A leucine in a loop, flanked by a glycine and an arginine, stands out at this site on Cupin, a protein from Alphaproteobacteria. Several glutamates and a short stretch of strand lie nearby. The starting design, a 70-residue minibinder, meets this surface mainly with its second and third helices.

Target sequence: MKFKITRAKENKFESGLRGFFSYKNLGIEEATSGDFGANVIKAIEGKHANGEWHYHKLKFQMVFILKGSVEFEYKGEGTFTLNEGDVVYQPPEIHHREIKHSDDLELIEITSPAEFETISLSKNN

Starting binder: DELERYLLAHAAEFSYAIHRQAAALLLQFMRQLRATSDPEERERLRRLIGERREVVYKIIGEEAARKAAQ

Predicted structure:
Amino acid sequence: MKFKITRAKENKFESGLRGFFSYKNLGIEEATSGDFGANVIKAIEGKHANGEWHYHKLKFQMVFILKGSVEFEYKGEGTFTLNEGDVVYQPPEIHHREIKHSDDLELIEITSPAEFETISLSKNN
Amino acid sequence: DELERYLLAHAAEFSYAIHRQAAALLLQFMRQLRATSDPEERERLRRLIGERREVVYKIIGEEAARKAAQ
């Protein structure tokens, strides 16, 4: 692992896992040789969640809401709206889906590892 | 499928984990579609594949642009 400063001016939002989001790579994947990932995730105006249930094969996942709001449903826990300043810790393999988000949603996601498998679920899973 | 073959050959070369993960998810849906005979599951998977193909085409363009800038 190497000391790294990632400058905001040098980073761009790109496509990623979700078609209704854009992703800014924060350089942590490279700096940690894949041990950790960090992205700023931003809503694409006018694009909406598809409501697909899924889970991630990872060891750690945290989401910090920077702007706007998002509503998530978690199997076994319930449905919650997260607003600016809120943080959720998502345990490994928790089944969840997004219900909706504001057009101005912006959040930071931190994971371990940086690259992980996402398993999409049919209904009733 | 031409996109599927491209991803099997080249997705591991994508620079970012989020790009590799997006490609992997599309490949997962394609495998699942071949493995099921359930009509409702097939319809779900076809919809997901259609949505995902659009994202993956954008990723391929972004990766190509990054490579050309180096």

All structures and binding outcomes here are computed estimates, and none has been measured. Each mutant is made from the best design so far, the incumbent, and compared with it. Changes are always in the binder, and target residues are identified as such.

What follows from Phe29Leu in helix 2 together with Val55Arg in helix 3?

Prediction: The pair is predicted to weaken binding greatly. Phe29 rests against target Ser120, while Val55 only grazes target Ser15, Gly16 and Gly19. The mutant yields no reliable bound structure, so its contacts are unknown. A long arginine might crowd that loop, but the smaller side chain at 29 could also contribute.

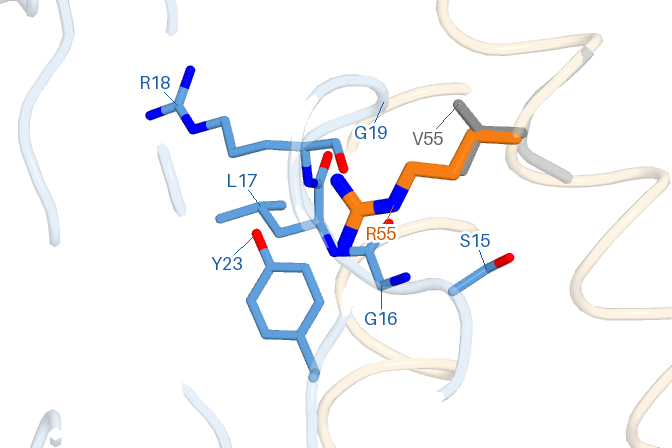
Val55Arg, laid onto the incumbent's pose near target Ser15 to Gly19, with the old side chain gray, the new one orange and target residues blue. The close-ups each come from a single predicted structure, whose polar contacts are dashed; the discussion ignores those that don't recur across predictions.

How does His19Arg, in helix 2, fare?

Prediction: A large loss of binding is predicted. His19 lies against target Glu14 and hydrogen-bonds to the backbone of target Ser15. Arginine would seem a reasonable partner for a glutamate, yet this mutant cannot be placed with confidence, and the contacts do not explain why.

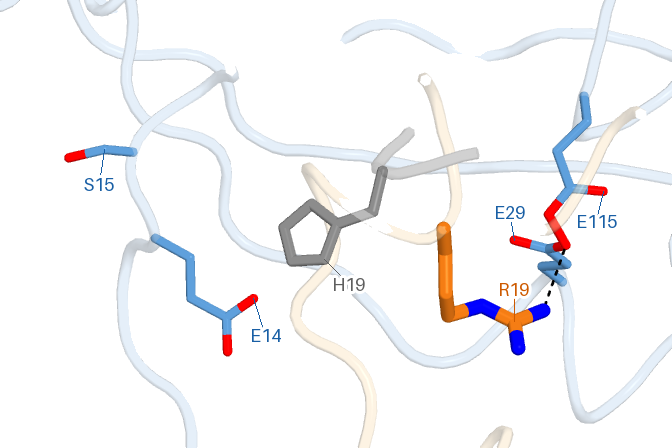
His19Arg near target Glu14 and Ser15.

What about His19Lys combined with Ile59Gln in helix 3?

Prediction: These changes are predicted to weaken binding sharply. Both original residues meet target Ser15, His19 by a hydrogen bond and Ile59 by packing. No dependable pose emerges. Disturbing two contacts on one loop may be costly, though neither change can be singled out.

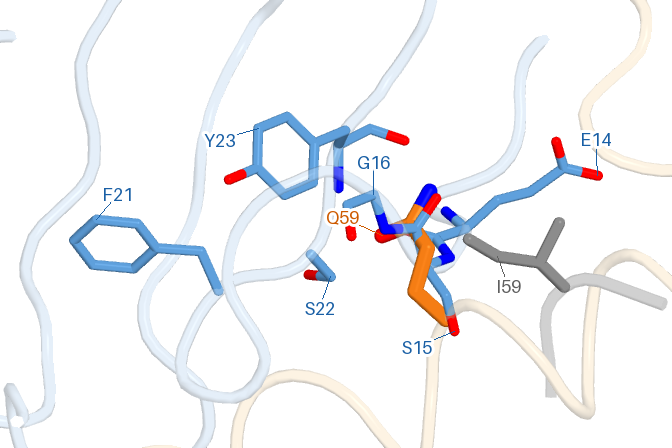
Ile59Gln, laid onto the incumbent's pose near target Ser15 and Gly16.

What does Gln21Arg do in helix 2?

Prediction: Binding is predicted to stay about the same. Gln21 packs against target Glu115 and Phe116 and hydrogen-bonds to the latter's backbone. Arginine preserves all this, reaches target Leu17 and adds a hydrogen bond to target Thr118. The extra contacts bring no clear benefit, and the incumbent stays.

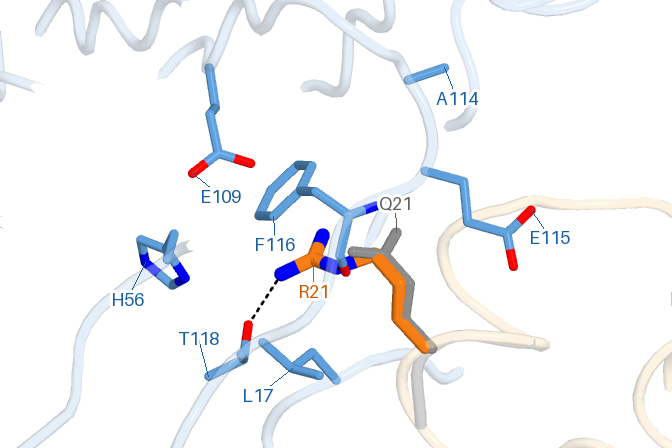
Gln21Arg among target Leu17, Glu115, Phe116 and Thr118.

And Gln21Ala, paired with Arg47Tyr in helix 3?

Prediction: Again, predicted binding hardly moves. Alanine gives up the hydrogen bond and merely brushes target Leu17 and Phe116, while neither residue at 47 keeps steady contact with the target. Elsewhere, binder Tyr16 gains a hydrogen bond to target Asn39. The glutamine's contacts appear dispensable, or at least replaceable, and the mutant is set aside.

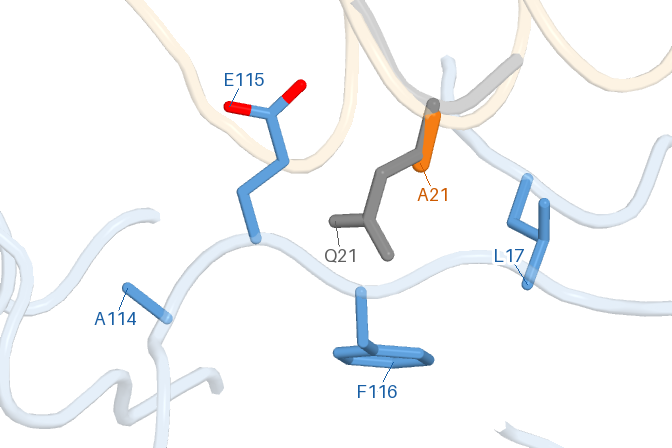
Gln21Ala beside target Leu17 and Phe116.

How do Tyr16Phe, in the loop before helix 2, and Glu62Asp, in helix 3, affect binding?

Prediction: Together they are predicted to weaken it. Phenylalanine keeps the tyrosine's packing on target Glu14 and Asn25. The shorter aspartate loses Glu62's packing and its hydrogen bonds to the side chain and backbone of target Ser15, yet remains near the like charge of target Glu14. That makes lost reach at 62 the likelier cause, although the changes are not tested separately.

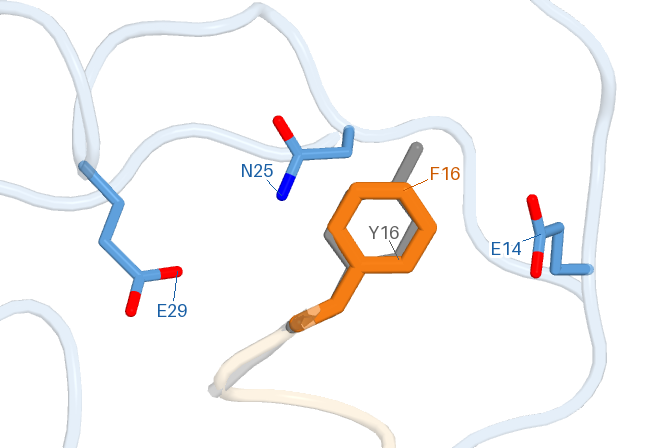
Tyr16Phe beside target Glu14 and Asn25.

What happens with Tyr16Arg plus Glu51Ala in helix 3?

Prediction: Much weaker binding is predicted. The changes remove the ring that lies on target Glu14 and Asn25 and the carboxylate that hydrogen-bonds to target Asn50. Either loss could matter, and without a trustworthy model of the complex they cannot be told apart.

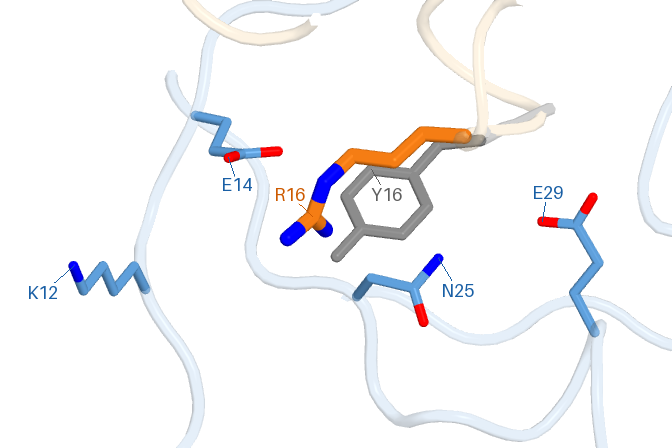
Tyr16Arg, laid onto the incumbent's pose near target Glu14 and Asn25.

What is the effect of Ala17Glu, in helix 2, with Ile59Lys?

Prediction: This mutant is predicted to weaken binding severely. Ala17 hydrogen-bonds through its backbone to target Glu29 and packs against target Glu115, so a glutamate here would plausibly be repelled by both. Lysine also replaces the isoleucine resting on target Ser15. No convincing pose is found, and the cause remains uncertain.

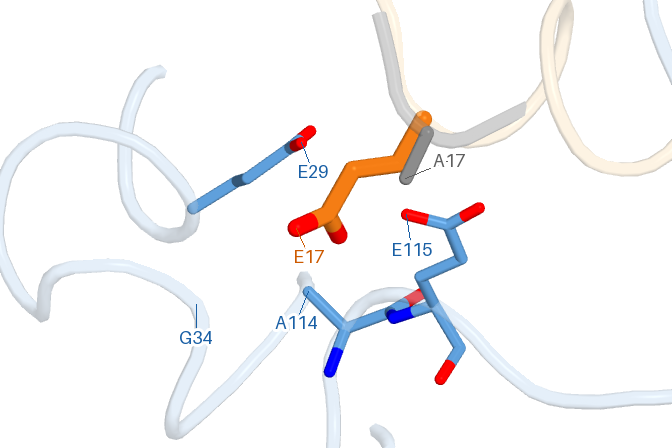
Ala17Glu, laid onto the incumbent's pose near target Glu29 and Glu115.

What comes of Phe29Tyr on its own?

Prediction: It is predicted to strengthen binding. The ring still lies on target Ser120, and tyrosine adds packing and a hydrogen bond with target Glu52. Binder Ile18 also comes to rest on target Gly16. A hydroxyl probably suits this polar patch because it offers a bond without sacrificing the ring. This mutant becomes the incumbent.

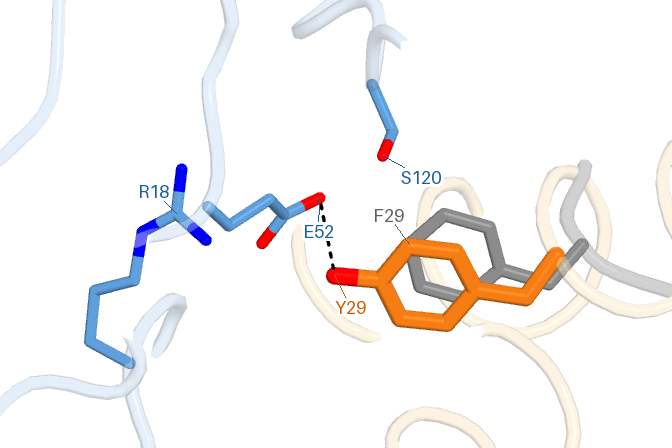
Phe29Tyr with target Glu52 and Ser120.

How do Glu51Arg and Ile59Val, both in helix 3, compare?

Prediction: The pair is predicted to weaken binding heavily, and no reliable pose results. In the incumbent, Glu51 only skims target Asn50, whereas Ile59 packs on target Ser15 and Gly16. Valine may be too short to maintain that packing, but the charge reversal at 51 could equally be responsible.

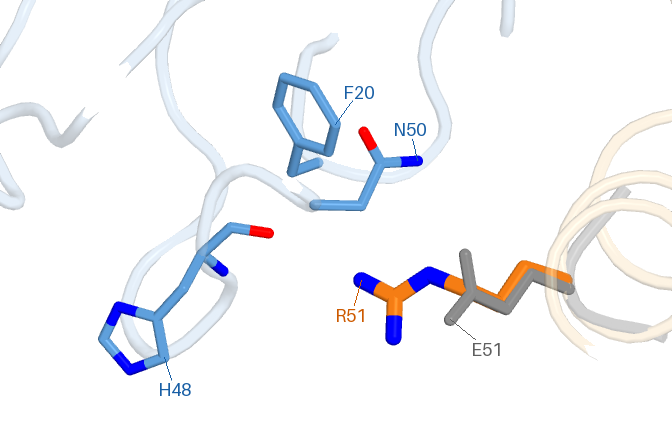
Glu51Arg, laid onto the incumbent's pose near target Asn50.

What results from Tyr16His with Tyr29Leu?

Prediction: Weaker binding is predicted. Histidine still packs on target Asn25 but exchanges Tyr16's hydrogen bonds, to that residue's backbone and to target Asn39, for one to target Glu14. Leucine loses the bond to target Glu52 and scarcely reaches it or target Ser120. This fits a preference for an aromatic ring at 29, though both changes may contribute.

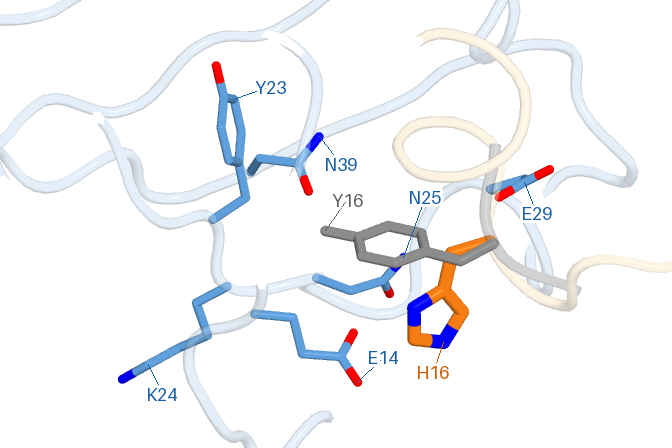
Tyr16His among target Glu14, Asn25 and Asn39.

What about Gln21Trp alongside Arg66Asn in helix 3?

Prediction: Predicted binding falls steeply, with no credible complex. Gln21 now hydrogen-bonds to the backbone of target Ala114 and packs on target Glu115 and Phe116, while Arg66 forms a salt bridge with target Glu14. Position 21 accepts arginine and alanine, but a broad, rigid indole may not fit. Losing the salt bridge is another possible cause.

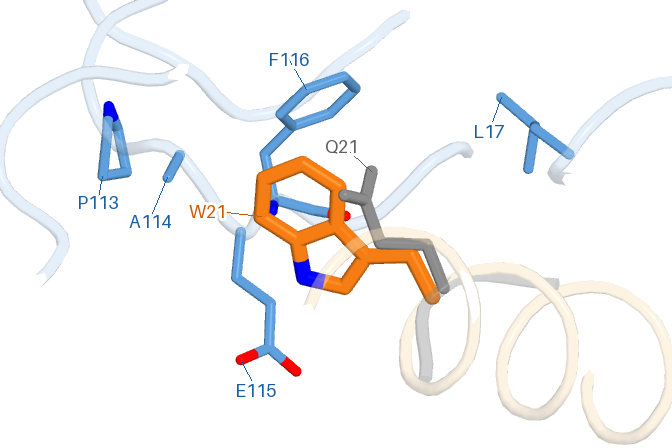
Gln21Trp, laid onto the incumbent's pose near target Ala114, Glu115 and Phe116.

How does the binder respond to Arg20Ala in helix 2 and Glu40Pro in helix 3?

Prediction: The changes are predicted to weaken binding drastically. Arg20 forms salt bridges with target Glu29 and Glu115, and Glu40 with target Lys123. Neither replacement can pair with a charge, and proline may also distort the helix. The mutant has no dependable pose to show which matters more.

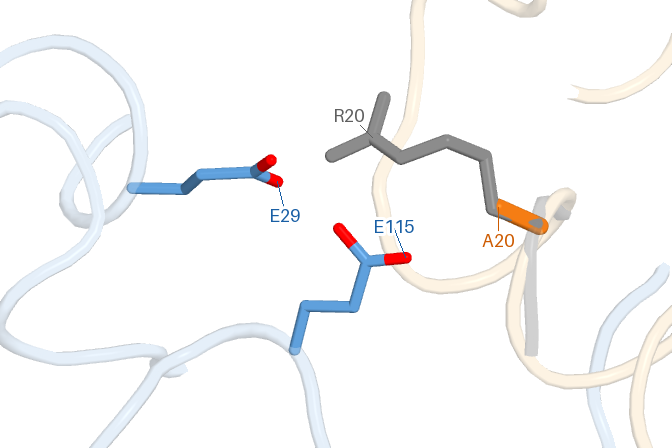
Arg20Ala, laid onto the incumbent's pose near target Glu29 and Glu115.

What do Met30Val in helix 2 and Arg52Gln in helix 3 do together?

Prediction: They are predicted to strengthen binding. Position 30 has no steady target contact before or after. Arg52 hydrogen-bonds to the backbone of target Gly16 and Leu17 but sits near the like charge of target Arg18. Glutamine keeps the Leu17 bond without that repulsion, a plausible source of the gain, though Met30Val may act indirectly.

Binder Arg44 also gains a salt bridge with target Glu52, while Tyr29 loses its contacts there and Arg20 loses its bridge to target Glu29. Both changes pass into the new incumbent.

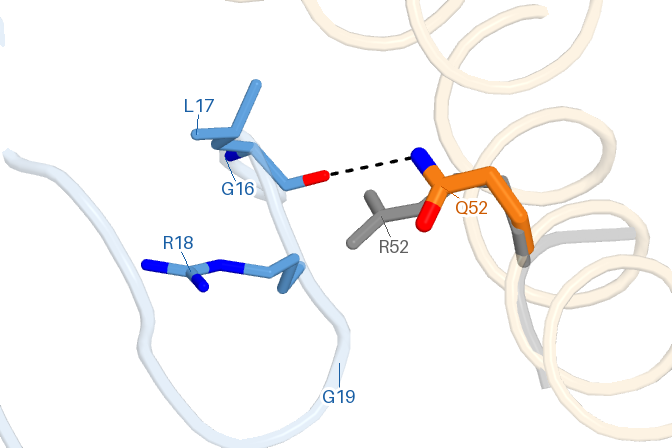
Arg52Gln beside target Gly16, Leu17 and Arg18.

What is the outcome of Gln28Leu in helix 2?

Prediction: This single change is predicted to weaken binding greatly. Gln28 packs on target Ile119 and hydrogen-bonds to the backbone of target Thr118 and Ser120. Leucine retains the packing but cannot make the bonds. The strand's backbone seems to need a polar partner, for which a nonpolar side chain of similar size is no substitute.

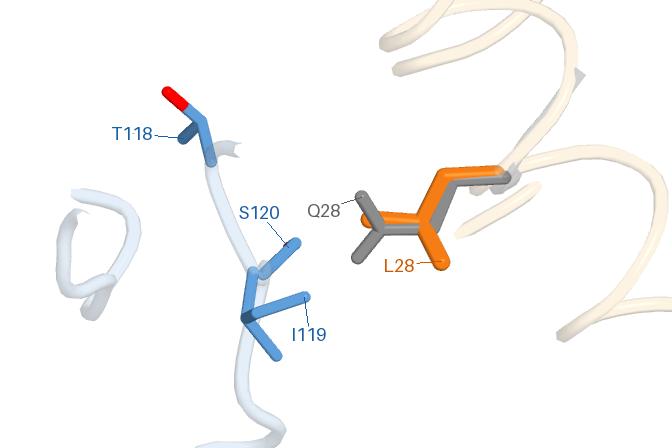
Gln28Leu against target Thr118, Ile119 and Ser120.

How does Ala17Ser fare?

Prediction: Binding is predicted to be essentially unchanged. Like alanine, serine hydrogen-bonds to target Glu29 and packs on target Glu115, although it no longer packs on target Ala114. Binder Arg20 regains its bridge to target Glu29 without a net benefit. Either small, uncharged residue seems acceptable, and the incumbent keeps Ala17.

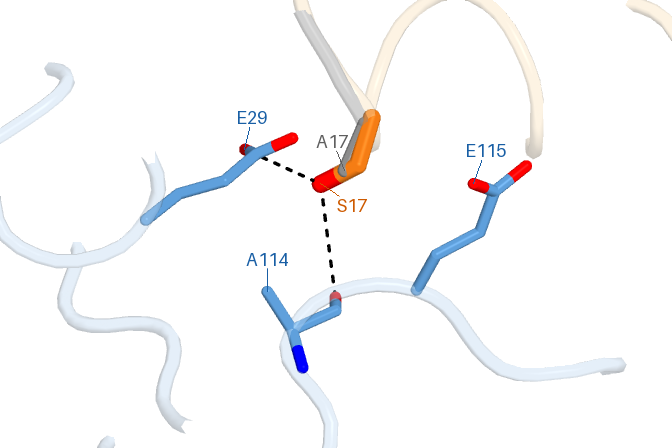
Ala17Ser near target Glu29, Ala114 and Glu115.

What does Val55Tyr do?

Prediction: It is predicted to weaken binding by a wide margin. Val55 packs on target Arg18. Tyrosine spreads across target Ser15 to Gly19 and hydrogen-bonds to the backbone of target Gly16, Arg18 and Phe21, while binder Glu62 loses its packing on target Glu14. So rich a set of contacts does not explain the loss. Crowding of the loop is one possibility, consistent with the earlier mutant carrying Val55Arg.

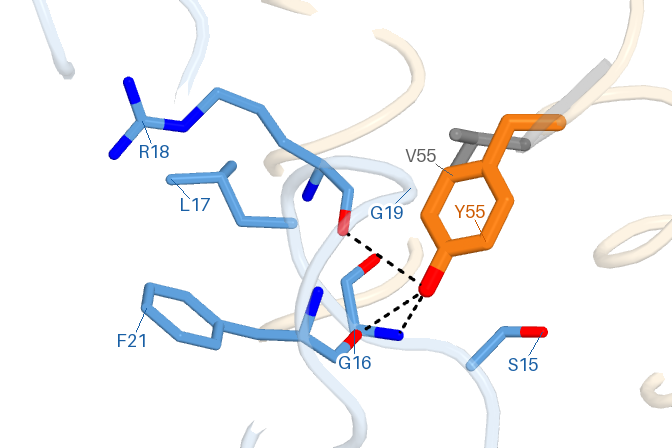
Val55Tyr along target Ser15 to Gly19 and Phe21.

What follows from Leu8Glu in helix 1 together with His19Arg?

Prediction: The pair is predicted to strengthen binding. Position 8 makes no steady target contact in either form. Arg19 keeps the histidine's hydrogen bond to the backbone of target Ser15 and adds packing and a salt bridge with target Glu14. Binder Ile18 gains a backbone-to-backbone hydrogen bond with target Leu17, and Arg20 bridges to target Glu29 again.

The new charge pair at 19 may help, yet His19Arg alone is predicted to weaken the starting design's binding greatly. Its effect therefore seems to depend on Leu8Glu, the changes already adopted, or both. This mutant becomes the incumbent.

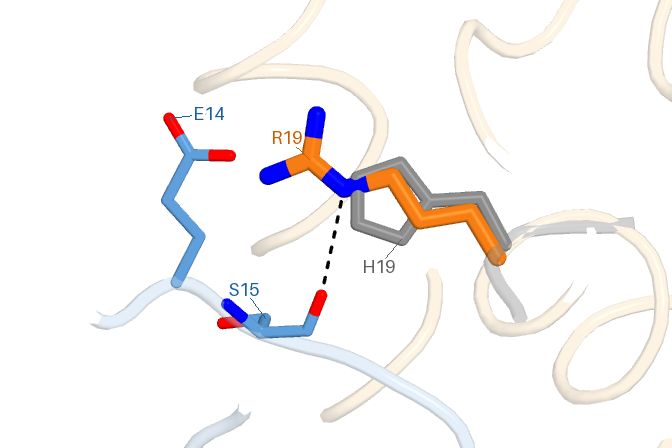
His19Arg with target Glu14 and Ser15.

That last mutant is the best design overall. It carries Leu8Glu, His19Arg, Phe29Tyr, Met30Val and Arg52Gln, has a confidently modelled interface, and is predicted to bind far more strongly than the start.

Final binder: DELERYLEAHAAEFSYAIRRQAAALLLQYVRQLRATSDPEERERLRRLIGEQREVVYKIIGEEAARKAAQ

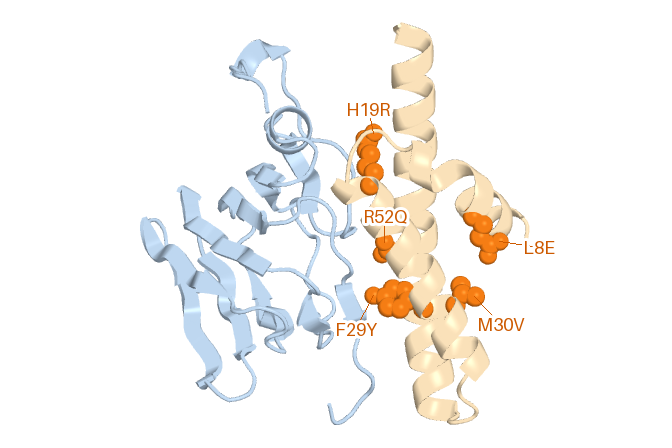
The final complex, with the target pale blue, the binder pale orange and side chains that differ from the start as orange spheres.

For this target, the predictions favor a binder that offers hydrogen bonds to exposed backbone and matches the nearby charges. The clearest case is Gln28, whose amide engages the target strand at Thr118 and Ser120. Beside it, position 29 does best with tyrosine on target Ser120. At the target's Leu17 loop, binder Ile18, Ala22, Leu25 and Ile59 supply nonpolar packing, neutral Gln52 bonds to the backbone, and Glu62 reaches target Ser15.

Arginines at 20 and 66, and at 19 in the final setting, complement target Glu14, Glu29 and Glu115, while Arg44 pairs with target Glu52. The favored designs keep tyrosine at 16, a small, uncharged residue at 17 and a compact valine at 55. Position 21 is more forgiving.

The predictions argue most directly against leucine at 28 and tyrosine at 55. With less certainty, because the changes come in pairs, they also discourage an acid at 17, tryptophan at 21, leucine at 29, a positive charge at 52 or 55, replacing Ile59 and shortening Glu62. Added contacts alone are a poor guide to predicted binding.